The target was a DUF4249 family protein from Persicobacter. Its binding site was a face of beta strands and adjoining loops, mixing hydrophobic and polar side chains.

Target sequence: MVGMTFLGLSSCDTCSDCGPEQTNPYVVLNFFENQEGTPSVRLMATAYGIKDDGSLSDEFGIEDSVTTMNLPLDMNTPRAKYRLEVIKKRGEVELQPIEFDFELTYDLTETLDPRNIVRVVATNVKPEGEPSNGNDKVRSFEVICNDESADCISEHTNVNIVFILN

Starting binder, a helical miniprotein of 79 residues: SERIRRLERFVEDLEEYARTGVYDDEEVRRRALAAGFPEDAAEELVAGAAVGTPEEKRRYFRNKAKVLEHFVRVLERDQ

Co-folded model of the target and the binder:
């Protein structure tokens, strides 16, 4: 290495973590209410990641007055835990808050986009266990692959999670 | 159950919109309301269909149909 160089810098700004990222892998959360006459609900939702030590990440998803929410997957591990805080709405009235944790497992898979660029996607997305602290508040937690492929690739809104709230 | 029948009818409507690509915003809103959707949820559904290519719109309706069908199946299990 040239320890004293007035001519050039030694580093290229190549980042070993900088793969081609054409799309952020995510799943779509869908919220329904079990109450009669309300097959869909609008709500305020806040999402956090839960770290291995049990602490929360900075909040990374805040949606107001939505029936769905996009939830990014952790592309560094084949699993992710989340805390979701949901406030159901009826018009301008905010109902009782619901808080619950849930976990997803999946495979991290390399694939080629139409330009033959390698990207990492999540496949085989599955729920892990039951939502915690929310069993009385969350009736259903299921993963649906909309385009009937067994791949459950987290692209193009293909992977949906259904929560039915009590 | 009348609630379940209305929702199943709406699933069929959404599947038809996805298959044909033919729909009208007022019809979608009206049918969503008849199925029991609150007005603001029906408006969100219509707004979501308003953007995109024809193929993206068909995919939008297919996705909505599959999610709603799942909700209906859960309700049926509880009967």
């Amino acid at each position: 290495m040239v320890g004293m160089t007035f001519l050039g810098l030694s580093s290229c700004d190549t980042c070993s973590d900088c793969g081609p990222e054409q799309t952020n892998p995510y799943v779509v959360l869908n919220f329904f209410e079990n109450q009669e006459g309300t097959p869909s609900v609008r709500l305020m939702a806040t999402a956090y990641g839960i770290k291995d030590d049990g602490s929360l990440s900075d909040e990374f998803g805040i949606e107001d007055s939505v029936t769905t929410m996009n939830l990014p997957l952790d592309m560094n591990t084949p699993r992710a835990k989340y805390r979701l805080e949901v406030i159901k709405k009826r018009g301008e009235v905010e109902l009782q808050p619901i808080e619950f944790d849930f976990e997803l497992t999946y495979d991290l898979t390399e694939t080629l986009d139409p330009r033959n660029i390698v990207r990492v996607v999540a496949t085989n997305v599955k729920p892990e266990g039951e939502p915690s602290n929310g069993n009385d508040k969350v009736r259903s937690f299921e993963v649906i692959c909309n385009d009937e492929s067994a791949d459950c690739i987290s692209e193009h809104t293909n992977v949906n999670i259904v929560f039915i709230l009590n | 159950s009348e609630r379940i029948r209305r929702l199943e009818r709406f699933v069929e409507d959404l599947e038809e919109y996805a298959r044909t690509g033919v729909y009208d915003d007022e019809e979608v809103r009206r049918r969503a309301l008849a199925a029991g959707f609150p007005e603001d949820a029906a408006e969100e559904l219509v707004a979501g269909a308003a953007v995109g290519t024809p193929e993206e719109k068909r995919r939008y309706f297919r996705n909505k149909a599959k999610v709603l069908e799942h909700f209906v199946r859960v309700l049926e299990r509880d009967q």

All structures and outcomes described here were computed, and none was tested by experiment.

Helix 4 of the binder supplied most of the starting interface. Its Asn63 and Val67 lay against a group of target asparagines (Asn30, Asn146 and Asn160), its Phe71 rested on target Phe32, Pro39 and Ile164, and its Asp78 paired with target Arg139. Helices 1 and 3 and the loop before helix 3 added further contacts. Each variant changed the binder and was compared with the parent, the best design at that point.

## Variant 1

Ala35Lys/Val74Ala was predicted to be harmless but no improvement, so the parent stayed. Position 35, in helix 2, only grazed target Pro39 with either side chain. In helix 4, alanine gave up most of Val74's contact with target Ile164, and binder His70 came away from target Val162. That hydrophobic packing appeared dispensable here.

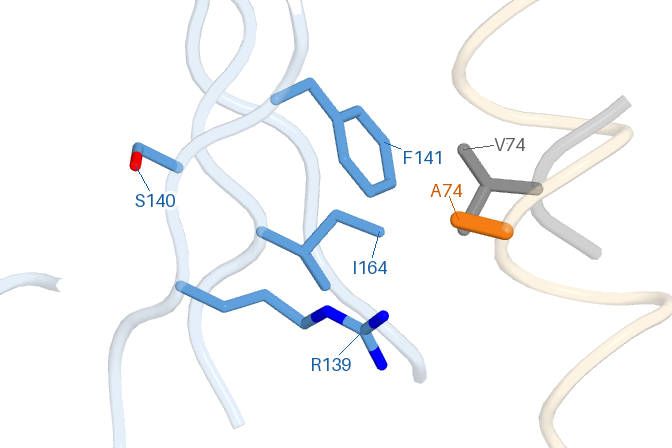
Val74Ala near target Arg139 and Ile164, with the old side chain gray, the new one orange and target residues blue. Here and below, any dashes link polar atoms that lie close in one sampled model; the text goes by what most predictions agree on, which may be fewer bonds.

## Variant 2

Gly36Val/Pro38Ala/Phe71His was predicted to bind worse and was discarded. In the parent, loop residues Gly36 and Pro38 hardly met the target, whereas Phe71 covered its hydrophobic patch. The variant could not be placed reliably, so its contacts were unknown. A more polar ring or an altered loop shape could have been responsible.

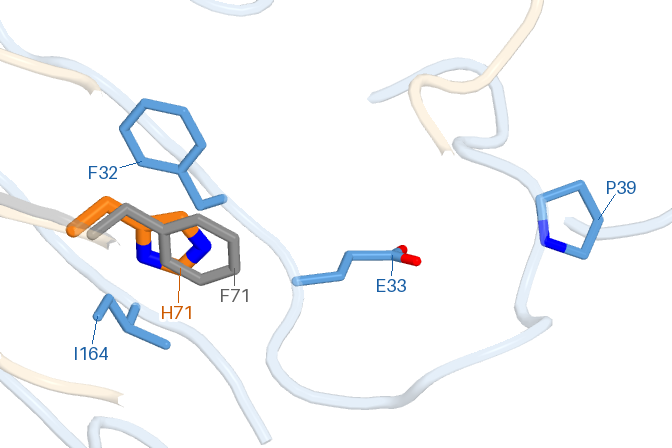
Phe71His beside target Phe32, Glu33, Pro39 and Ile164.

## Variant 3

The calculation neither favored nor disfavored Gly36Ala/Glu44Lys/Arg62Gln, which was not kept. Glu44, in helix 3, had hydrogen-bonded to the side chain and backbone of target Thr67. Lysine bonded to the backbone of target Ser65 instead, perhaps in compensation. Binder Ala36 and Gln62 only brushed the target.

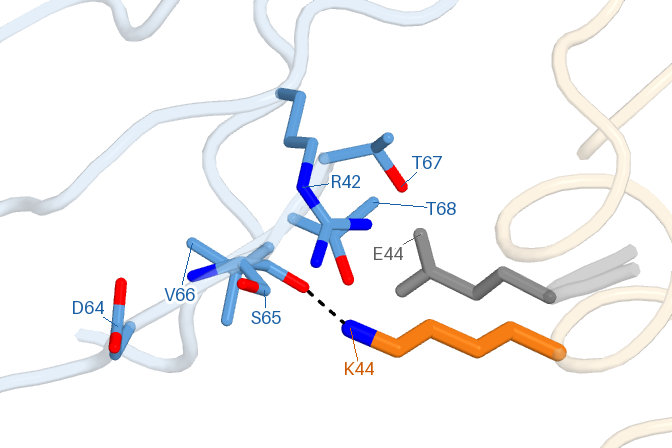
Glu44Lys near target Arg42, Ser65 and Thr67.

## Variant 4

Arg3Met/Gly36Glu was expected to leave affinity about the same, and the parent stood. In helix 1, Arg3 had hydrogen-bonded to the backbone of target Asn34 and Gln35, while methionine simply leaned on target Gly37. Binder Glu36 stayed as peripheral as the glycine it replaced. The arginine's hydrogen bonds seemed replaceable.

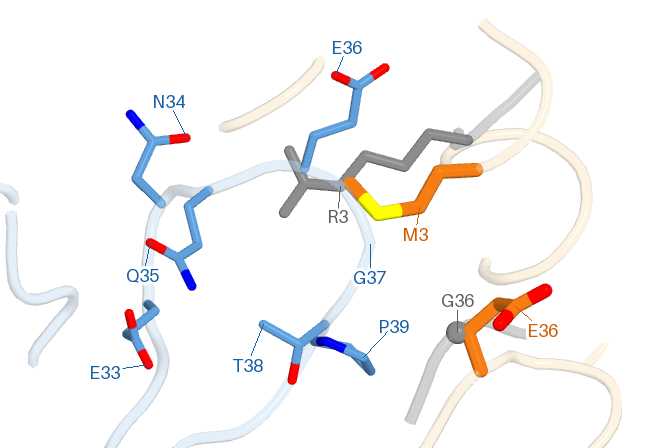
Arg3Met/Gly36Glu along the target stretch from Glu33 to Pro39.

## Variant 5

Asn63His/Arg77His, both in helix 4, was predicted to be neutral and was set aside. Histidine lost Asn63's hydrogen bonds to target Asn146 and Thr157, and position 77 lost a faint contact with target Glu142. Neither original side chain appeared essential.

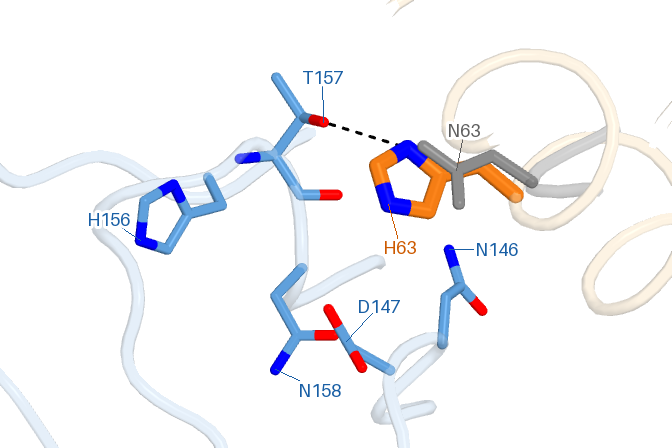
Asn63His near target Asn146 and Thr157.

## Variant 6

Val67Asn/Arg77Glu was predicted to bind better and became the parent. Val67 had pressed a nonpolar side chain against target Asn30, Phe32 and Asn160. Asparagine, similar in size but able to donate and accept hydrogen bonds, bonded to target Asn30, Asn146 and Asn160 while resting on Phe32 and Val162. Binder Glu77 joined Asp78 in pairing with target Arg139. Both changes matched the local chemistry, and their contributions could not be separated here.

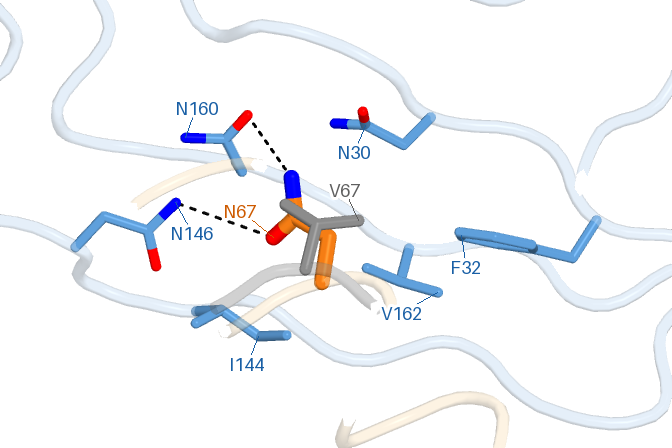
Val67Asn among target Asn30, Phe32, Asn146 and Asn160.

## Variant 7

Phe71His/Arg73Leu was strongly disfavored by the calculation and was dropped. Histidine still met target Phe32 and Pro39 but lost phenylalanine's contacts with target Glu33 and Ile164. Position 73, in helix 4, had no lasting target contact in either form. The likelier cause was therefore the smaller, more polar ring on a hydrophobic patch.

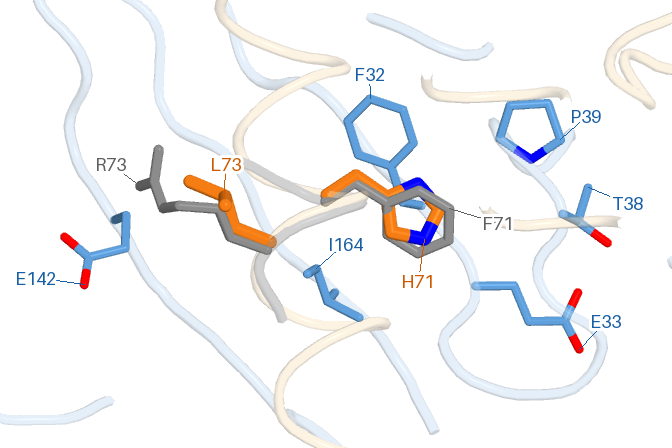
Phe71His/Arg73Leu with target Phe32, Pro39, Glu142 and Ile164.

## Variant 8

Asn67Val/Phe71His was expected to reduce affinity greatly, leaving the parent in place. Valine removed position 67's hydrogen bonds to the target asparagines. His71 bonded to the backbone of target Glu33 but left Pro39, and binder Phe37, Arg59 and Asn63 also shed contacts. Exchanging polar and nonpolar character between positions 67 and 71 probably mismatched both with their surroundings.

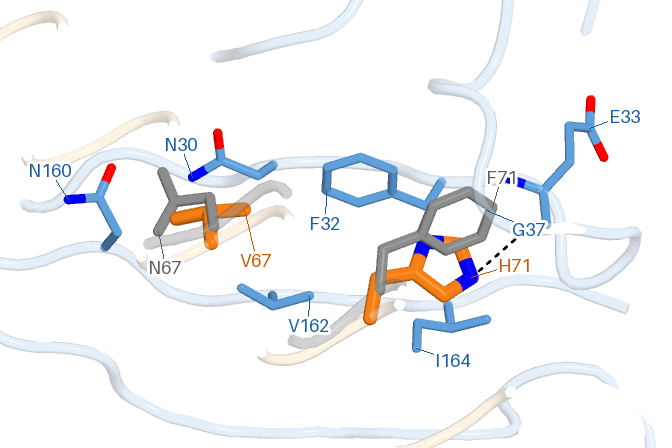
Asn67Val/Phe71His with target Asn30, Phe32, Glu33, Asn160 and Ile164.

## Variant 9

Glu44Trp/Phe71Tyr/Asp78Glu was predicted to be very harmful and was rejected. Tryptophan lost Glu44's hydrogen bonds to target Thr67 and found no stable partner. Tyr71 gained a hydrogen bond to the backbone of target Glu33 but slipped off Ile164, while binder Glu78 preserved the salt bridge to target Arg139. The losses at 44 and 71 were both plausible causes, so tyrosine alone could not be blamed.

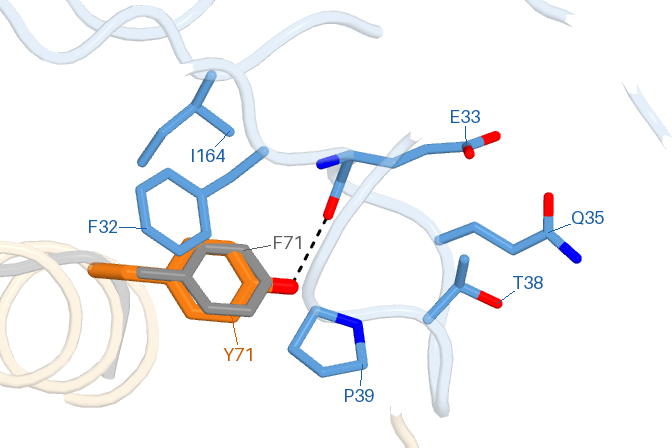
Phe71Tyr near target Phe32, Glu33, Pro39 and Ile164.

## Variant 10

With Glu44Arg/Phe71Trp, the design was predicted to bind far worse, and the parent was retained. No dependable binding arrangement emerged, so contacts could not explain the result. Tryptophan may have been too bulky for the place Phe71 had filled, but the charge reversal beside target Thr67 could also have contributed.

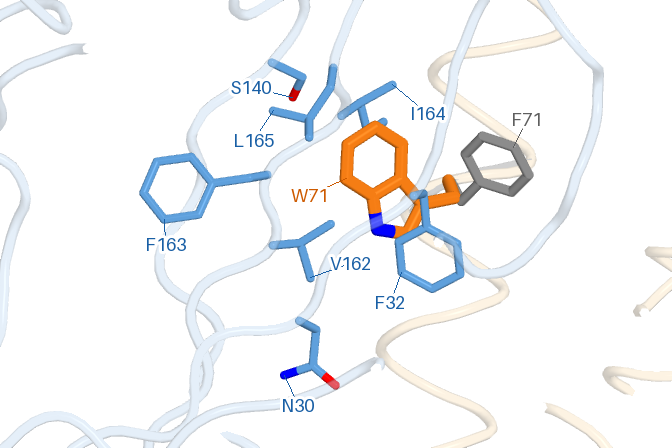
Phe71Trp, overlaid on the parent's pose, near target Phe32, Val162 and Ile164.

## Variant 11

Pro38Ala/Arg73Tyr was predicted to bind about as well as the parent and was not adopted. Proline had skimmed target Thr38 and Ser40, and alanine skimmed only Thr38. Position 73 again stayed clear of the target. Such marginal positions seemed to offer little to gain or lose.

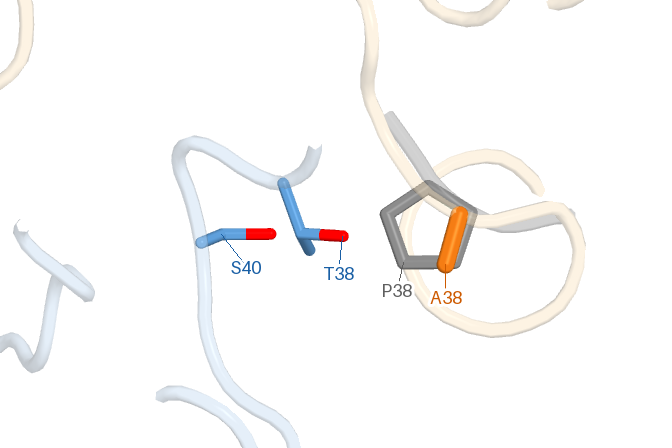
Pro38Ala beside target Thr38 and Ser40.

## Variant 12

Phe37Leu/Glu44Leu/Leu75Thr was predicted to be deleterious and went no further. In the loop, Leu37 kept contact with target Pro39 but not Ser40. Leu44 traded hydrogen bonds with target Thr67 for packing against Arg42 and Val66. In helix 4, Thr75 lost a slight contact with target Asn34, and binder Phe71 parted from target Glu33. The new nonpolar contacts apparently did not offset these scattered losses.

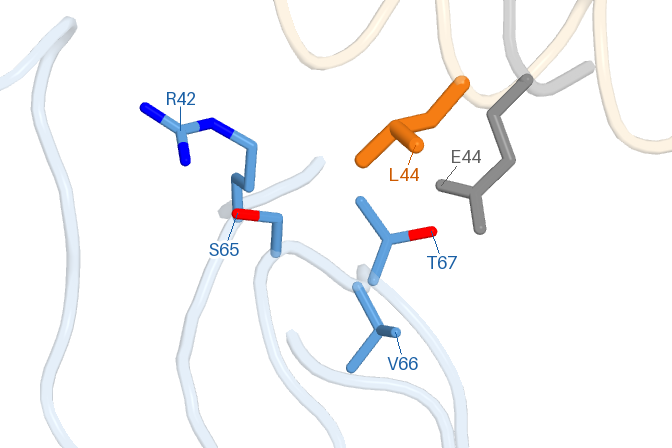
Glu44Leu among target Arg42, Ser65, Val66 and Thr67.

## Variant 13

The calculation disfavored Arg59Ala/Asn63Gln/Asn67Glu, so the parent remained. Alanine removed Arg59's hold on target His156, and Gln63 bonded to target Asn146 and Asn160 rather than Asn146 and Thr157. Of Asn67's hydrogen-bond partners, Glu67 kept only target Asn30. A carboxylate cannot donate hydrogen bonds and may have suited this cluster less than an amide did, although that change was not tested alone.

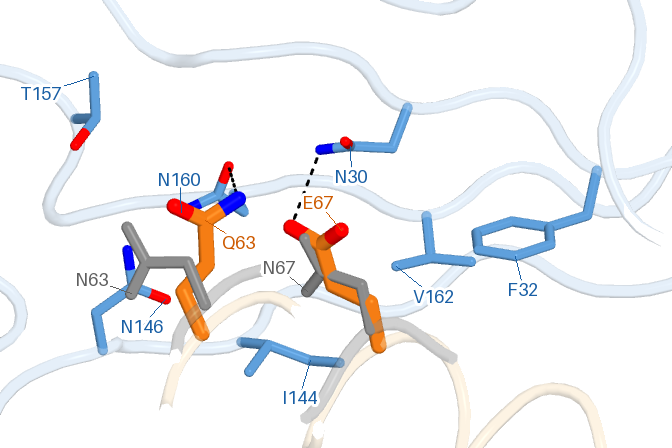
Asn63Gln/Asn67Glu with target Asn30, Asn146, Thr157 and Asn160.

## Variant 14

Glu44Lys/Arg59Glu was expected to reduce affinity sharply and was discarded. Lys44 lost the bonds to target Thr67 and only grazed Ser65 and Val66, while binder Glu59 lost touch with target His156. Lysine had been tolerated in variant 3, where it found a substitute hydrogen bond. The difference could have reflected the absence of that bond, the charge reversal at 59, or both.

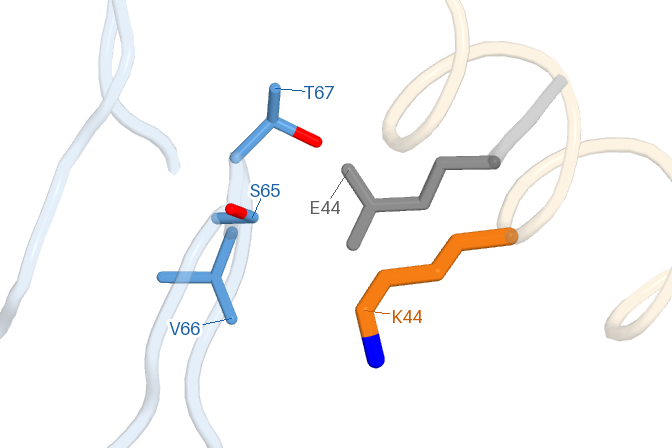
Glu44Lys beside target Ser65, Val66 and Thr67.

## Variant 15

Asn63Met/Phe71Tyr was predicted to be beneficial, and both changes were carried forward. Methionine replaced Asn63's hydrogen bonds with packing across target Ile144, Cys145, Asn146 and Asn160. Nearby, binder Lys66 gained contacts with target Ile144 and Cys145, though helix 3 loosened at target Arg42 and Thr67. Tyr71 bonded to the backbone of target Glu33 and, unlike in variant 9, stayed on Ile164. Methionine's long, flexible side chain offered a plausible explanation, but neither change was isolated.

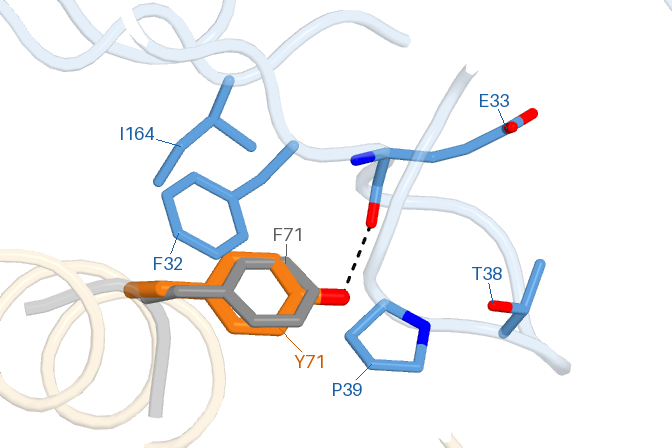
Phe71Tyr with target Phe32, Glu33, Pro39 and Ile164.

## Variant 16

Phe37Ala/Leu68Tyr was predicted to be harmful and was not retained. Alanine gave up most of Phe37's packing against target Pro39 and Ser40. In helix 4, Leu68 had scarcely reached target Phe32, whereas tyrosine lay against both Phe32 and Pro39. Binder Asp40 and Lys64 also gained contacts. Losing the loop's large side chain may have outweighed these gains, but the contacts did not settle the cause.

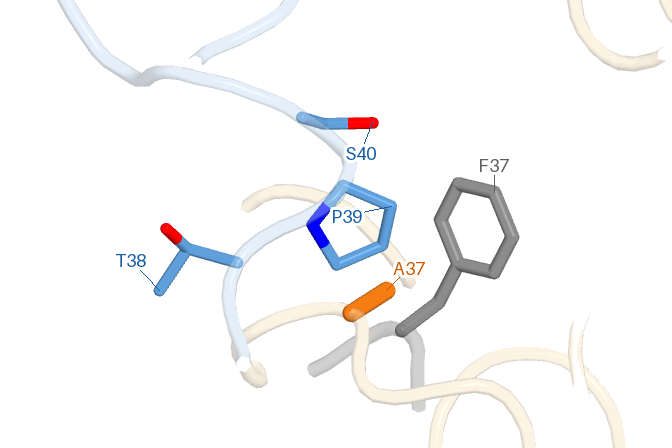
Phe37Ala beside target Thr38, Pro39 and Ser40.

## Variant 17

Phe37Arg/Glu44Ser/Tyr71Phe was expected to enhance affinity and became the parent. Position 37 moved from target Pro39 and Ser40 to Phe32, whose aromatic ring can suit an arginine. Ser44 restored a hydrogen bond to target Thr67, which Glu44 had by then almost left. Phe71 gave up tyrosine's hydrogen bond and its contact with target Pro39 but stayed on Phe32, Glu33 and Ile164. Binder Pro38 settled onto target Ser40, and binder Arg3 shifted its hydrogen bonds along the target backbone. The gain may have been shared among these adjustments.

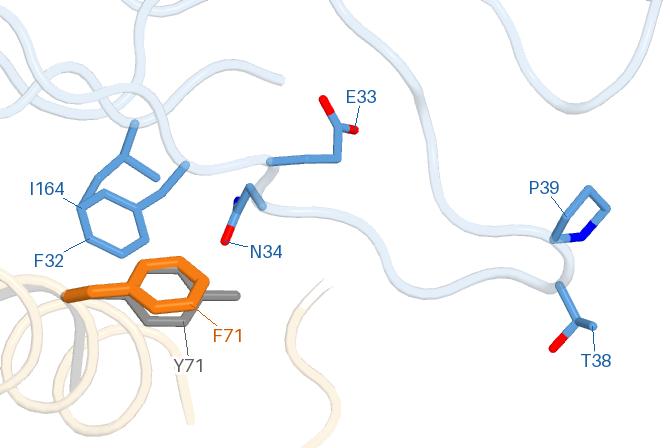
Tyr71Phe near target Phe32, Glu33, Pro39 and Ile164.

## Variant 18

Pro38Asp/Glu77Thr/Asp78Asn was predicted to bind much worse and was rejected. The changes removed the proline that had rested on target Ser40 and the acidic side chains that had paired with target Arg139. Lost charge pairing was a reasonable suspect, but the variant's placement was too uncertain to show it.

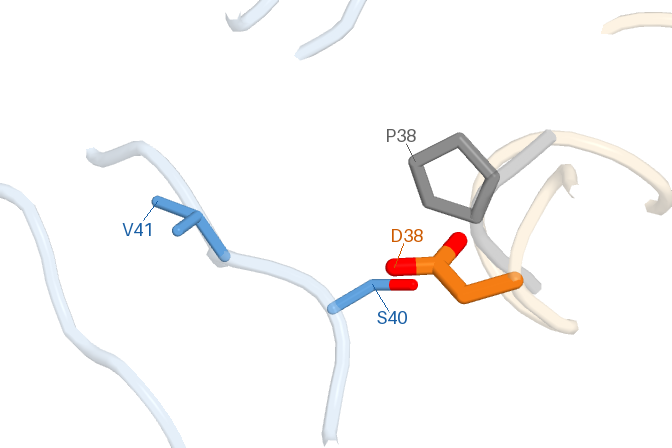
Pro38Asp, overlaid on the parent's pose, beside target Ser40 and Val41.

## The resulting design

Variant 17 was the best overall and was predicted to bind far better than the start, with a confidently modelled interface. It carried Phe37Arg/Glu44Ser/Asn63Met/Val67Asn/Arg77Glu, position 71 having returned to phenylalanine.

Final sequence: SERIRRLERFVEDLEEYARTGVYDDEEVRRRALAAGRPEDAAESLVAGAAVGTPEEKRRYFRMKAKNLEHFVRVLEEDQ

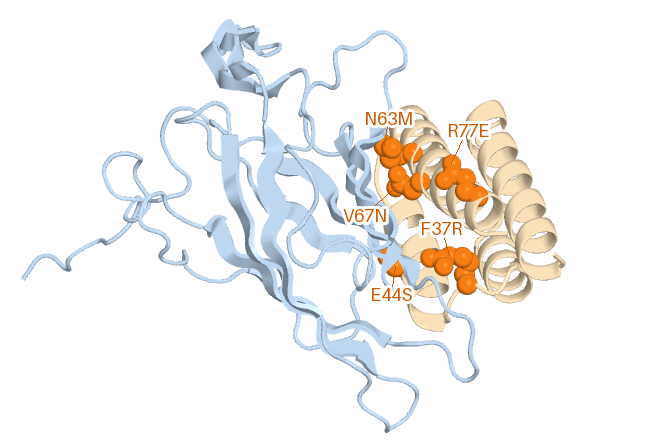
The whole final complex, with the target pale blue, the binder pale orange and side chains that differ from the start as orange spheres.

## What the predictions favored

The predictions favored a binder whose helix 4 matched the changing chemistry of the target's surface. That meant methionine at 63 against target Ile144 and Cys145, a small amide at 67 among the target asparagines, phenylalanine at 71 on target Phe32 and Ile164, and acidic residues at 77 and 78 facing target Arg139. Binder Lys66 and His70 also lined this face but were never varied. Outside helix 4, the favored designs had a large side chain at 37, arginine or phenylalanine, and a polar one at 44 near target Thr67, with serine in the best.

Every variant with histidine or tryptophan at 71 was disfavored, while tyrosine's result depended on its accompanying changes. The predictions also argued against variants that replaced Asn67 or Arg59, shrank Phe37, put tryptophan, leucine or arginine at 44, or neutralized 77 and 78 together. Because changes always came in groups, each of these preferences remained an inference.